Mutating a nanobody against 3-oxoacyl-[acyl-carrier-protein] reductase

Target, 3-oxoacyl-[acyl-carrier-protein] reductase: MAPRLLNKICLITGTGGSMGRAAALKFAQEGAKIVGCDINTVADAATIEAVRELGGEMISISPCDLTKRESCEQLVNLAIKTYGRIDVLYNNAGMAHMSWLDEGKDDDWYKTIDQELSLVYLLTRVAWPHLKESGAASIINVGSANGWIAIRSVPGIAHTAAKAGVISMTRQLAMEGRAHGIRANSISPGLIQTLQTEALLESPEWSSNMMQKIMIGRIGQPEEIAAVASFLASDESSYITAADIRVDGGMTAW

Starting nanobody: QVQLQESGGGLVQAGGSLRLSCAASGTIDHDDVFGWYRQAPGKQREWVAGILNNGMRLYADFVKGRFTISRDNAKNTVFLQMNSLKPEDTAVYYCNRKLSKKKKGDDPWGKGTQVTVSS

The site centred on a largely helical stretch of the target from L195 to E205, flanked by the M95–M98 loop and the region around N40. In the starting model, binder V33, L52, M56 and L58 lay against a surface that included target L195, A199, L200 and W206. Binder D31 and N53 made backbone hydrogen bonds to target Q196, while binder Y37 and K98 engaged target E202. Residues are numbered sequentially along each chain, not by an antibody scheme.

All structures and outcomes here are model predictions, untested by experiment. Each round mutated the best design so far, called the baseline, and was compared with it.

Round 1. D29Q/V33Y/L58I/L99F gave weaker predicted binding and was not kept. Binder V33 had rested against target L195, Q196 and A199, and binder L58 against L200 and W206, whereas D29 and L99 were peripheral. The mutant could not be placed reliably on the target. Tyrosine may have been too large for the valine's position, but any of the mutations could have contributed.

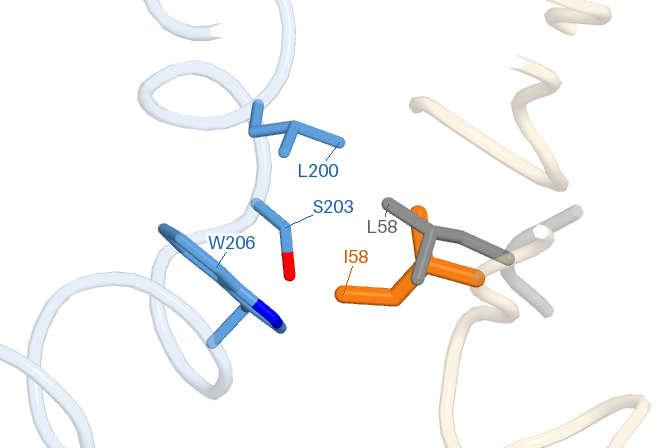
L58I beside target L200, S203 and W206, with the old side chain gray, the new one orange and target residues blue. Here and below, any dashes link polar atoms that lie close in one sampled model; some don't hold up in repeat predictions, and the text doesn't count them.

Round 2. With N54L/Y59L/S100P/K101L, predicted affinity decreased sharply, and the baseline stood. Binder N54 had lain against target M98, their backbones joined by a hydrogen bond; the other mutated residues made little or no contact. No dependable complex emerged. Leucine in place of a turn-friendly asparagine, or a rigid proline in CDR3, might have altered the shape of a loop.

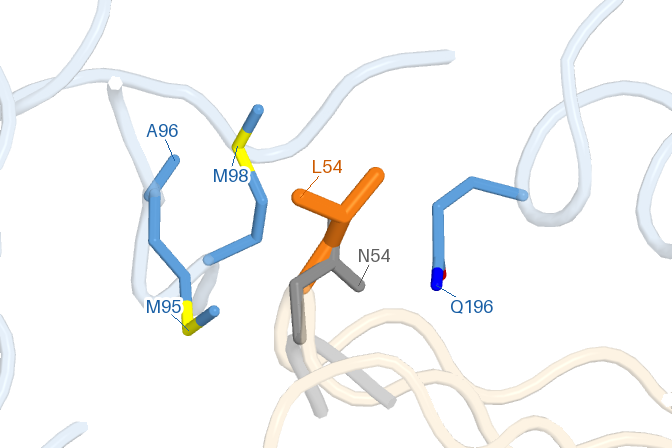
N54L with target M95, A96, M98 and Q196.

Round 3. L52Y/G55F/L58F/L99F scored far below the baseline and was discarded. Binder L52 and L58 had both covered target L200, while G55 only grazed target M98. The mutant's position was too uncertain to read new contacts from. Three aromatic rings in CDR2 plausibly crowded the interface, and replacing glycine also restricts the backbone.

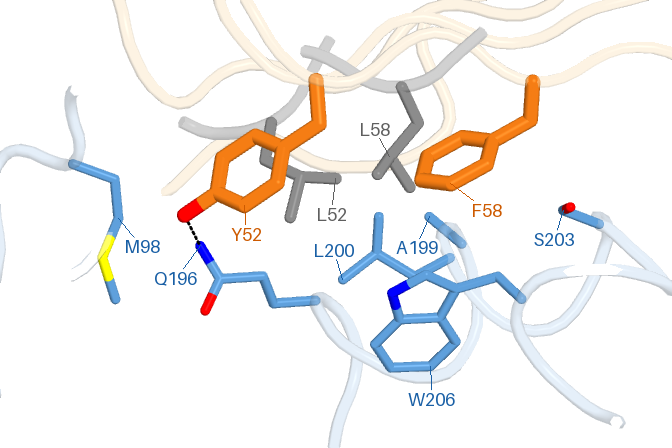
L52Y and L58F with target M98, Q196, A199, L200, S203 and W206.

Round 4. D29K/L52F/N54Y/K98R was a much poorer predicted binder and was set aside. In CDR3, binder K98 had run along target L195, E198 and A199 and formed a salt bridge with E202. Arginine preserved the charge but changed its shape, while binder positions 52 and 54 gained bulk and position 29 reversed charge. Without a credible binding mode, these effects could not be separated.

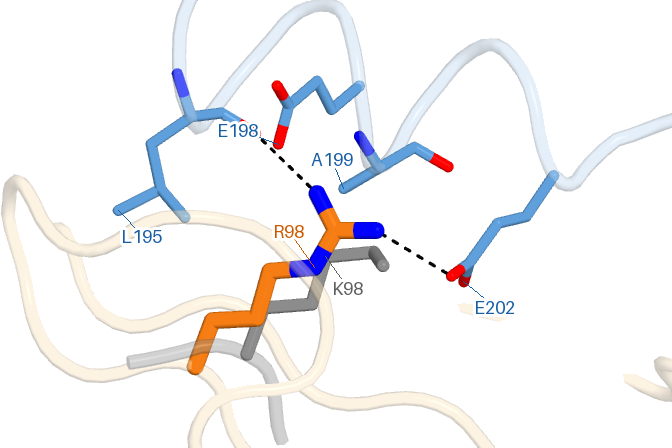
K98R with target L195, E198, A199 and E202.

Round 5. Predicted binding was far weaker with L52F/L58D/S100T, so the starting design remained the baseline. Again the model found no convincing arrangement. Aspartate replaced a binder leucine that had contacted target L200 and W206, and burying a charge against such nonpolar groups is usually costly. Phenylalanine at binder position 52, over target Q196 and L200, was another possible cause.

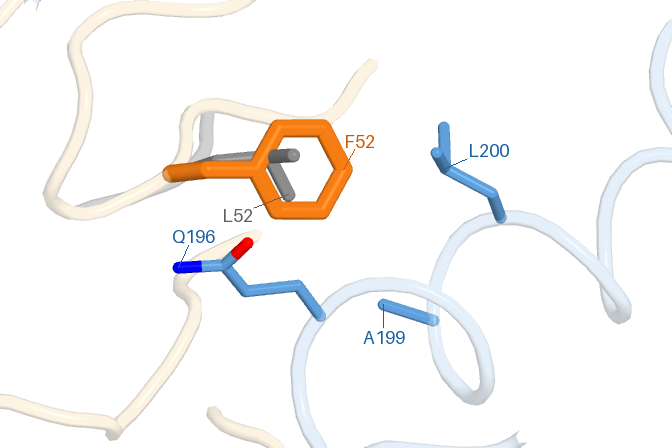
L52F with target Q196, A199 and L200.

Round 6. V33F/Y59F brought a large decrease in predicted affinity and was dropped. The complex could not be modelled with confidence. Binder Y59 had only brushed target S203 and lost just a hydroxyl group, whereas V33 sat directly on the target helix. Together with round 1, this suggested limited room for a ring at position 33, although neither round tested that alone.

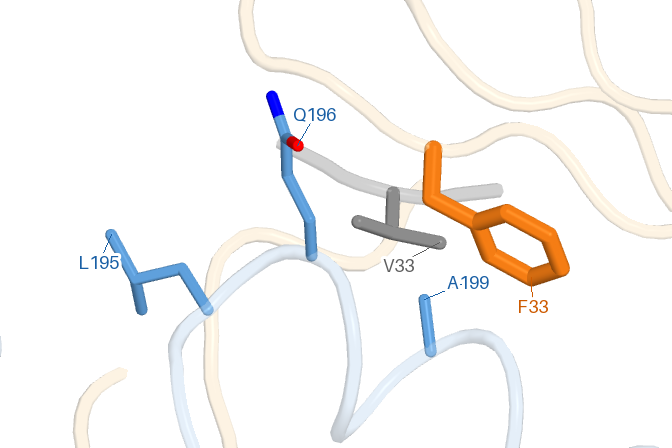
V33F with target L195, Q196 and A199.

Round 7. H30I/L58I scored above the starting design and became the baseline. Binder H30 had no consistent partner, and I30 made only glancing contact with target M95. Binder I58 stayed on target L200 but no longer reached W206. These small differences did not readily explain the gain. They did show that L58I, also present in round 1, was compatible with a better design.

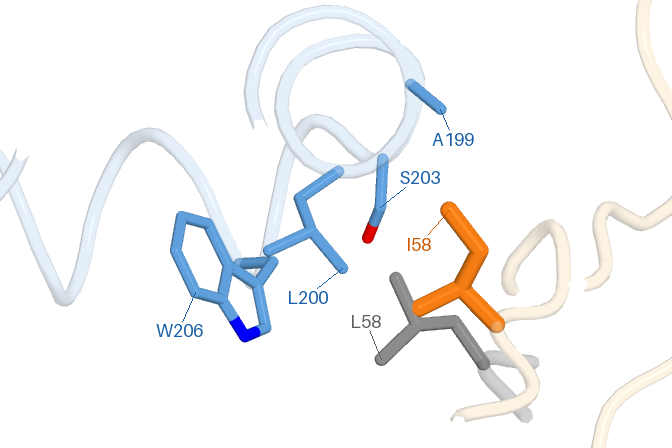
L58I with target A199, L200, S203 and W206.

Round 8. K101H increased predicted affinity and was carried forward. The binder's lysine had scarcely reached target E198, whereas the histidine lay against target V42. Other contacts shifted too: binder I30 and S100 engaged target N40, and binder K102 formed a salt bridge with target E198, although the bridge from binder K98 to target E202 was lost. This single mutation may have helped by letting the loops settle differently.

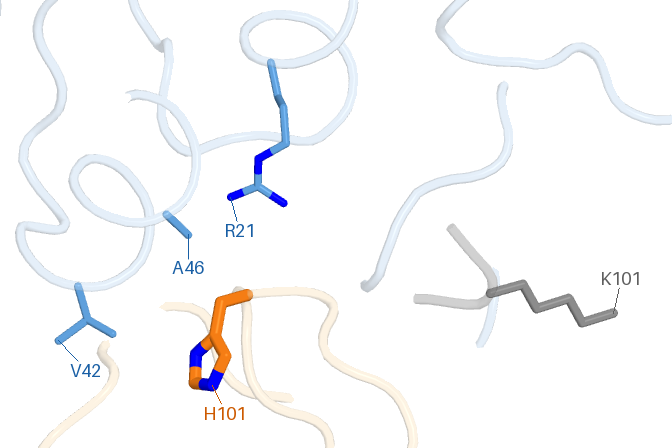
K101H with target R21, V42 and A46, the old binder laid onto the new pose.

Round 9. F34W/M56D/S100A/G105S was a better predicted binder and replaced the baseline. Binder M56 had contacted target P155 and L200; D56 instead lay against target M98 and hydrogen-bonded to its backbone. Binder N54 gained contact with target M95 and a hydrogen bond to the A96 backbone. Binder A100 gave up serine's bond to target N40, and positions 34 and 105 had no regular partners. Polar anchoring of CDR2 was a plausible source of the gain, since short aspartate and asparagine side chains pair well with exposed backbone, but it was not isolated.

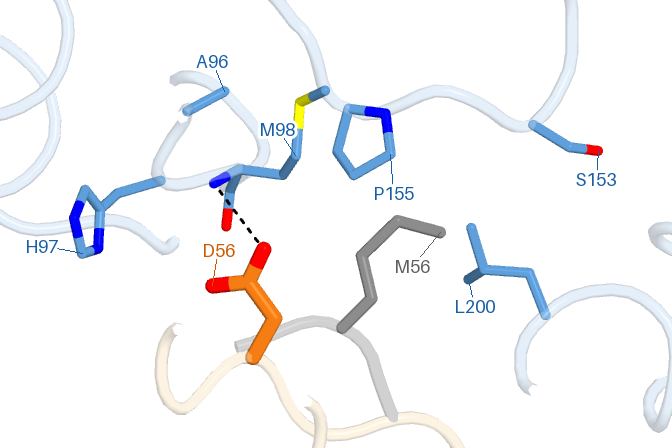
M56D with target A96, H97, M98, S153, P155 and L200.

Round 10. D31L made predicted binding much weaker and was rejected. Binder D31 had hydrogen-bonded to target N40 and, through its backbone, to Q196, despite lying near the like-charged target D38. Leucine kept neither bond and merely skimmed target L195. Binder N53 also lost its backbone bond to target Q196. The aspartate therefore appeared to organize a polar network worth more than relief from charge repulsion.

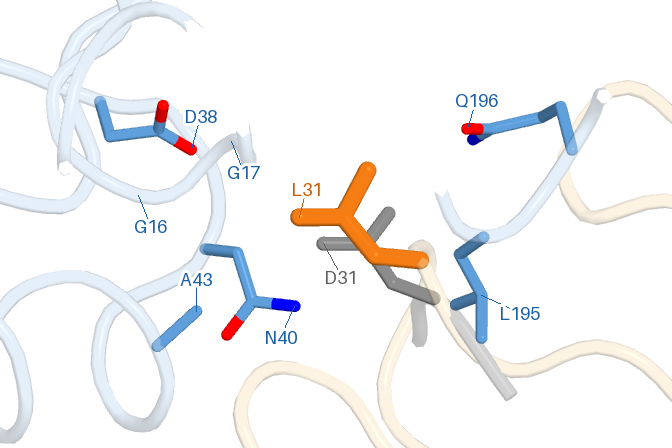
D31L with target G16, G17, D38, N40, A43, L195 and Q196.

Round 11. Predicted affinity increased with I28V/H101G/D107N, which became the new baseline. Binder H101, by then resting on target A43, gave way to a glycine with no lasting contact; positions 28 and 107 stayed clear of the target. Binder V33 gained contact with target A199, and binder D31 was no longer close to target D38. The gain may have been indirect, through loop positioning, and it showed that the histidine's own contact was dispensable.

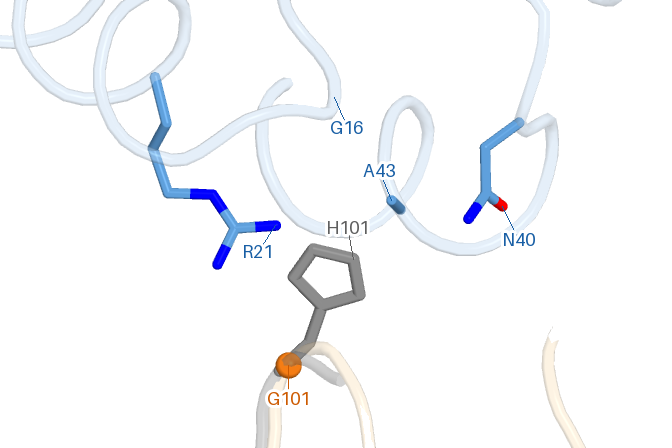
H101G with target G16, R21, N40 and A43.

Round 12. D31N/V33I scored far below the baseline and was not retained. Binder N31 still touched target N40 but lacked the aspartate's hydrogen bonds to N40 and Q196. Binder I33 added contact with target Q196, yet binder L52 left target L200 and, as in round 10, binder N53 lost its backbone bond to Q196. Even an amide seemed unable to stand in for D31, though the larger isoleucine may have shared responsibility.

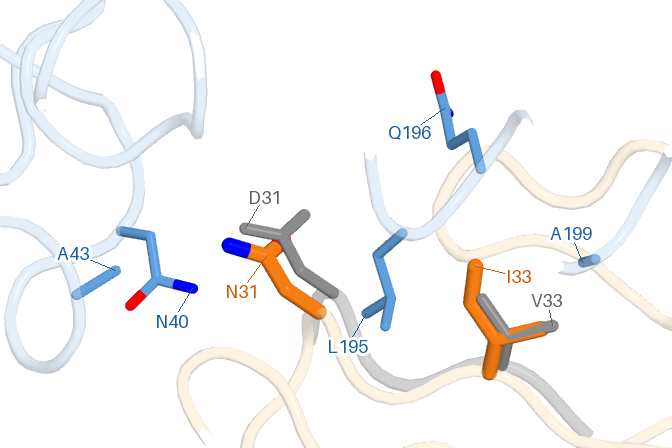
V33I and D31N with target N40, A43, L195, Q196 and A199.

Round 13. D56M/K103P/K104P/D106E decreased predicted affinity, leaving the baseline unchanged. The restored methionine spread across target M98, P155, L200 and W206, but the aspartate's bond to the M98 backbone disappeared, as did the bond from binder N54 to target A96. Broader nonpolar contact apparently did not compensate. The CDR3 mutations lay at residues with little or no target contact, although consecutive prolines could have reshaped that loop.

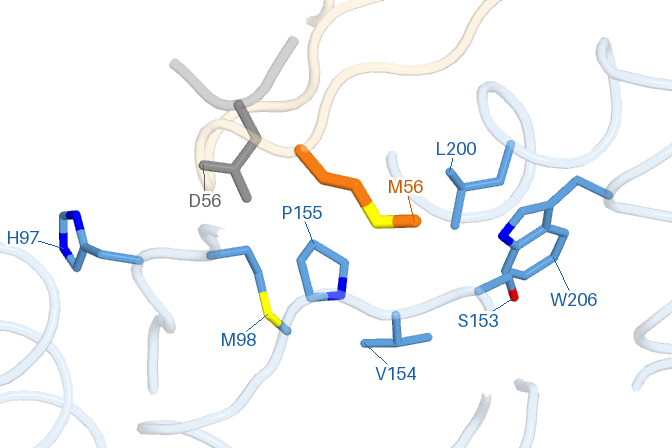
D56M with target H97, M98, S153, V154, P155, L200 and W206.

Round 14. D56W/I58M/K98W was a poorer predicted binder and was not adopted. Binder W56 covered target M98, V154, P155, L200 and W206, and binder M58 also reached W206. However, the bonds from binder D56 and N54 to the backbones of target M98 and A96 were lost, though N54 regained its backbone pairing with M98. Binder W98 lay along the helix but could not form a salt bridge with target E202. Specific polar interactions again seemed more valuable than added bulk.

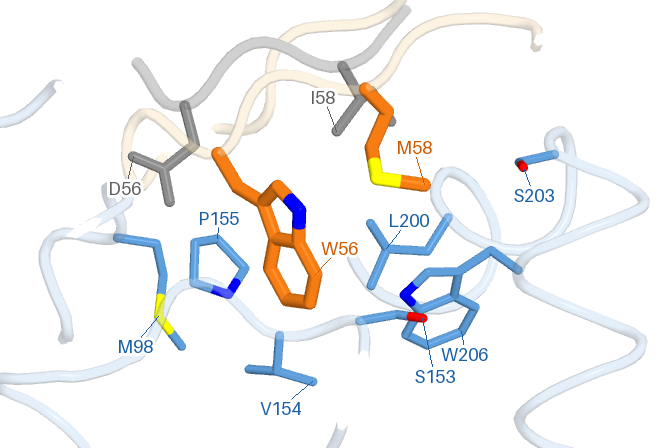
D56W and I58M with target M98, S153, V154, P155, L200, S203 and W206.

Round 15. N53D/K98Y/L99F/A100I gave far weaker predicted binding and was abandoned. Binder N53 had been held against target Q196, and binder K98 had paired with target E202; L99 and A100 had only skirted target L195. No trustworthy pose was obtained. Adding a negative charge and removing a positive one may have been unfavorable near this acidic helix, as may the extra bulk in CDR3.

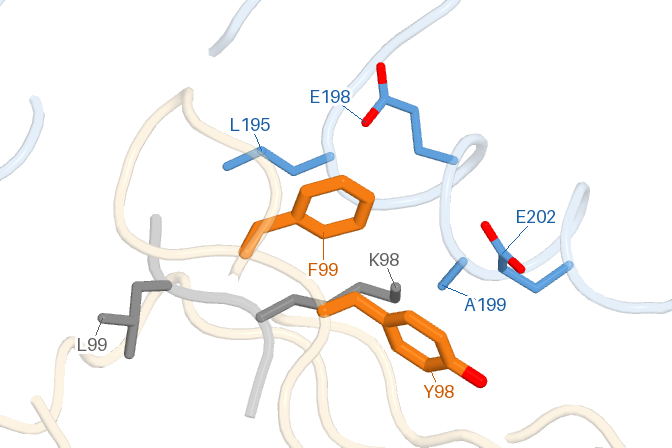
K98Y and L99F with target L195, E198, A199 and E202.

Round 16. Under D29A/I30E/L52I/D56E, predicted affinity decreased and the baseline was retained. Binder A29 lost the aspartate's hydrogen bond to target N40, and E30 lost the isoleucine's contact there. Binder I52 kept target L200 and added Q196. Binder E56 reached target P155 and L200 but made no bond to the M98 backbone, suggesting that length mattered as well as charge. The weakened hold on N40 could equally have explained the result.

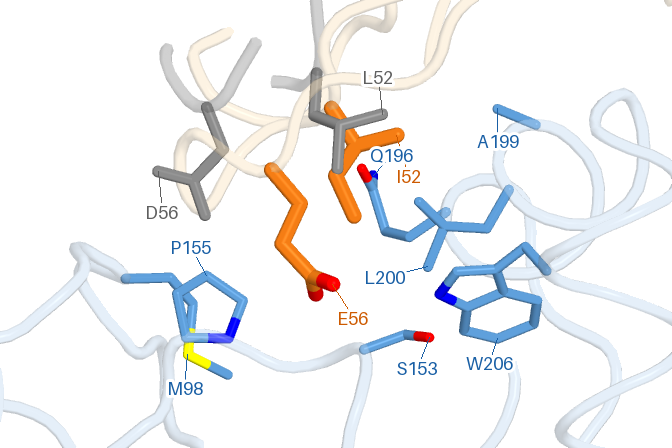
D56E and L52I with target M98, S153, P155, Q196, A199, L200 and W206.

The best design was that of round 11, which carried I28V/H30I/F34W/M56D/L58I/S100A/K101G/G105S/D107N relative to the start. It had a confidently modelled interface and was a far better predicted binder than the starting nanobody.

Final nanobody: QVQLQESGGGLVQAGGSLRLSCAASGTVDIDDVWGWYRQAPGKQREWVAGILNNGDRIYADFVKGRFTISRDNAKNTVFLQMNSLKPEDTAVYYCNRKLAGKKKSDNPWGKGTQVTVSS

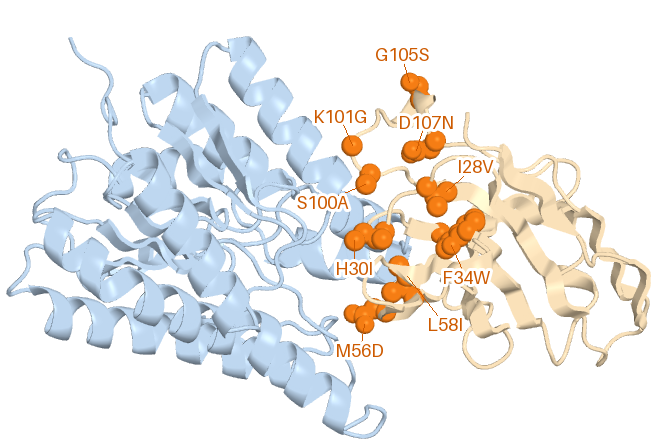
The final complex, with the target pale blue, the binder pale orange and side chains that differ from the start shown as orange spheres.

Against this target, the predictions favored a compact nonpolar centre bordered by well-placed polar groups. Binder V33 covered target L195 and A199, and binder L52 and I58 covered L200. In CDR1, D29, I30 and D31 held target N40, while the backbones of binder D31 and N53 bonded to target Q196. Aspartate at position 31 had the clearest support, since replacing it alone with leucine greatly weakened predicted binding. In CDR2, the short polar side chains of N54 and D56 suited the backbone of target A96 and M98. Binder Y37, W47 and the positively charged K98 surrounded target E202. At binder position 101, histidine and then glycine accompanied gains, and no direct contact was needed.

The predictions disfavored designs with aromatic residues at binder positions 33, 52, 98 or 99, a charge at 58, or a longer side chain at 56, although these were all tested alongside other mutations. Reaching for more nonpolar surface around target P155 and W206 brought no predicted benefit when it came at the expense of the hydrogen bonds to the target's loop.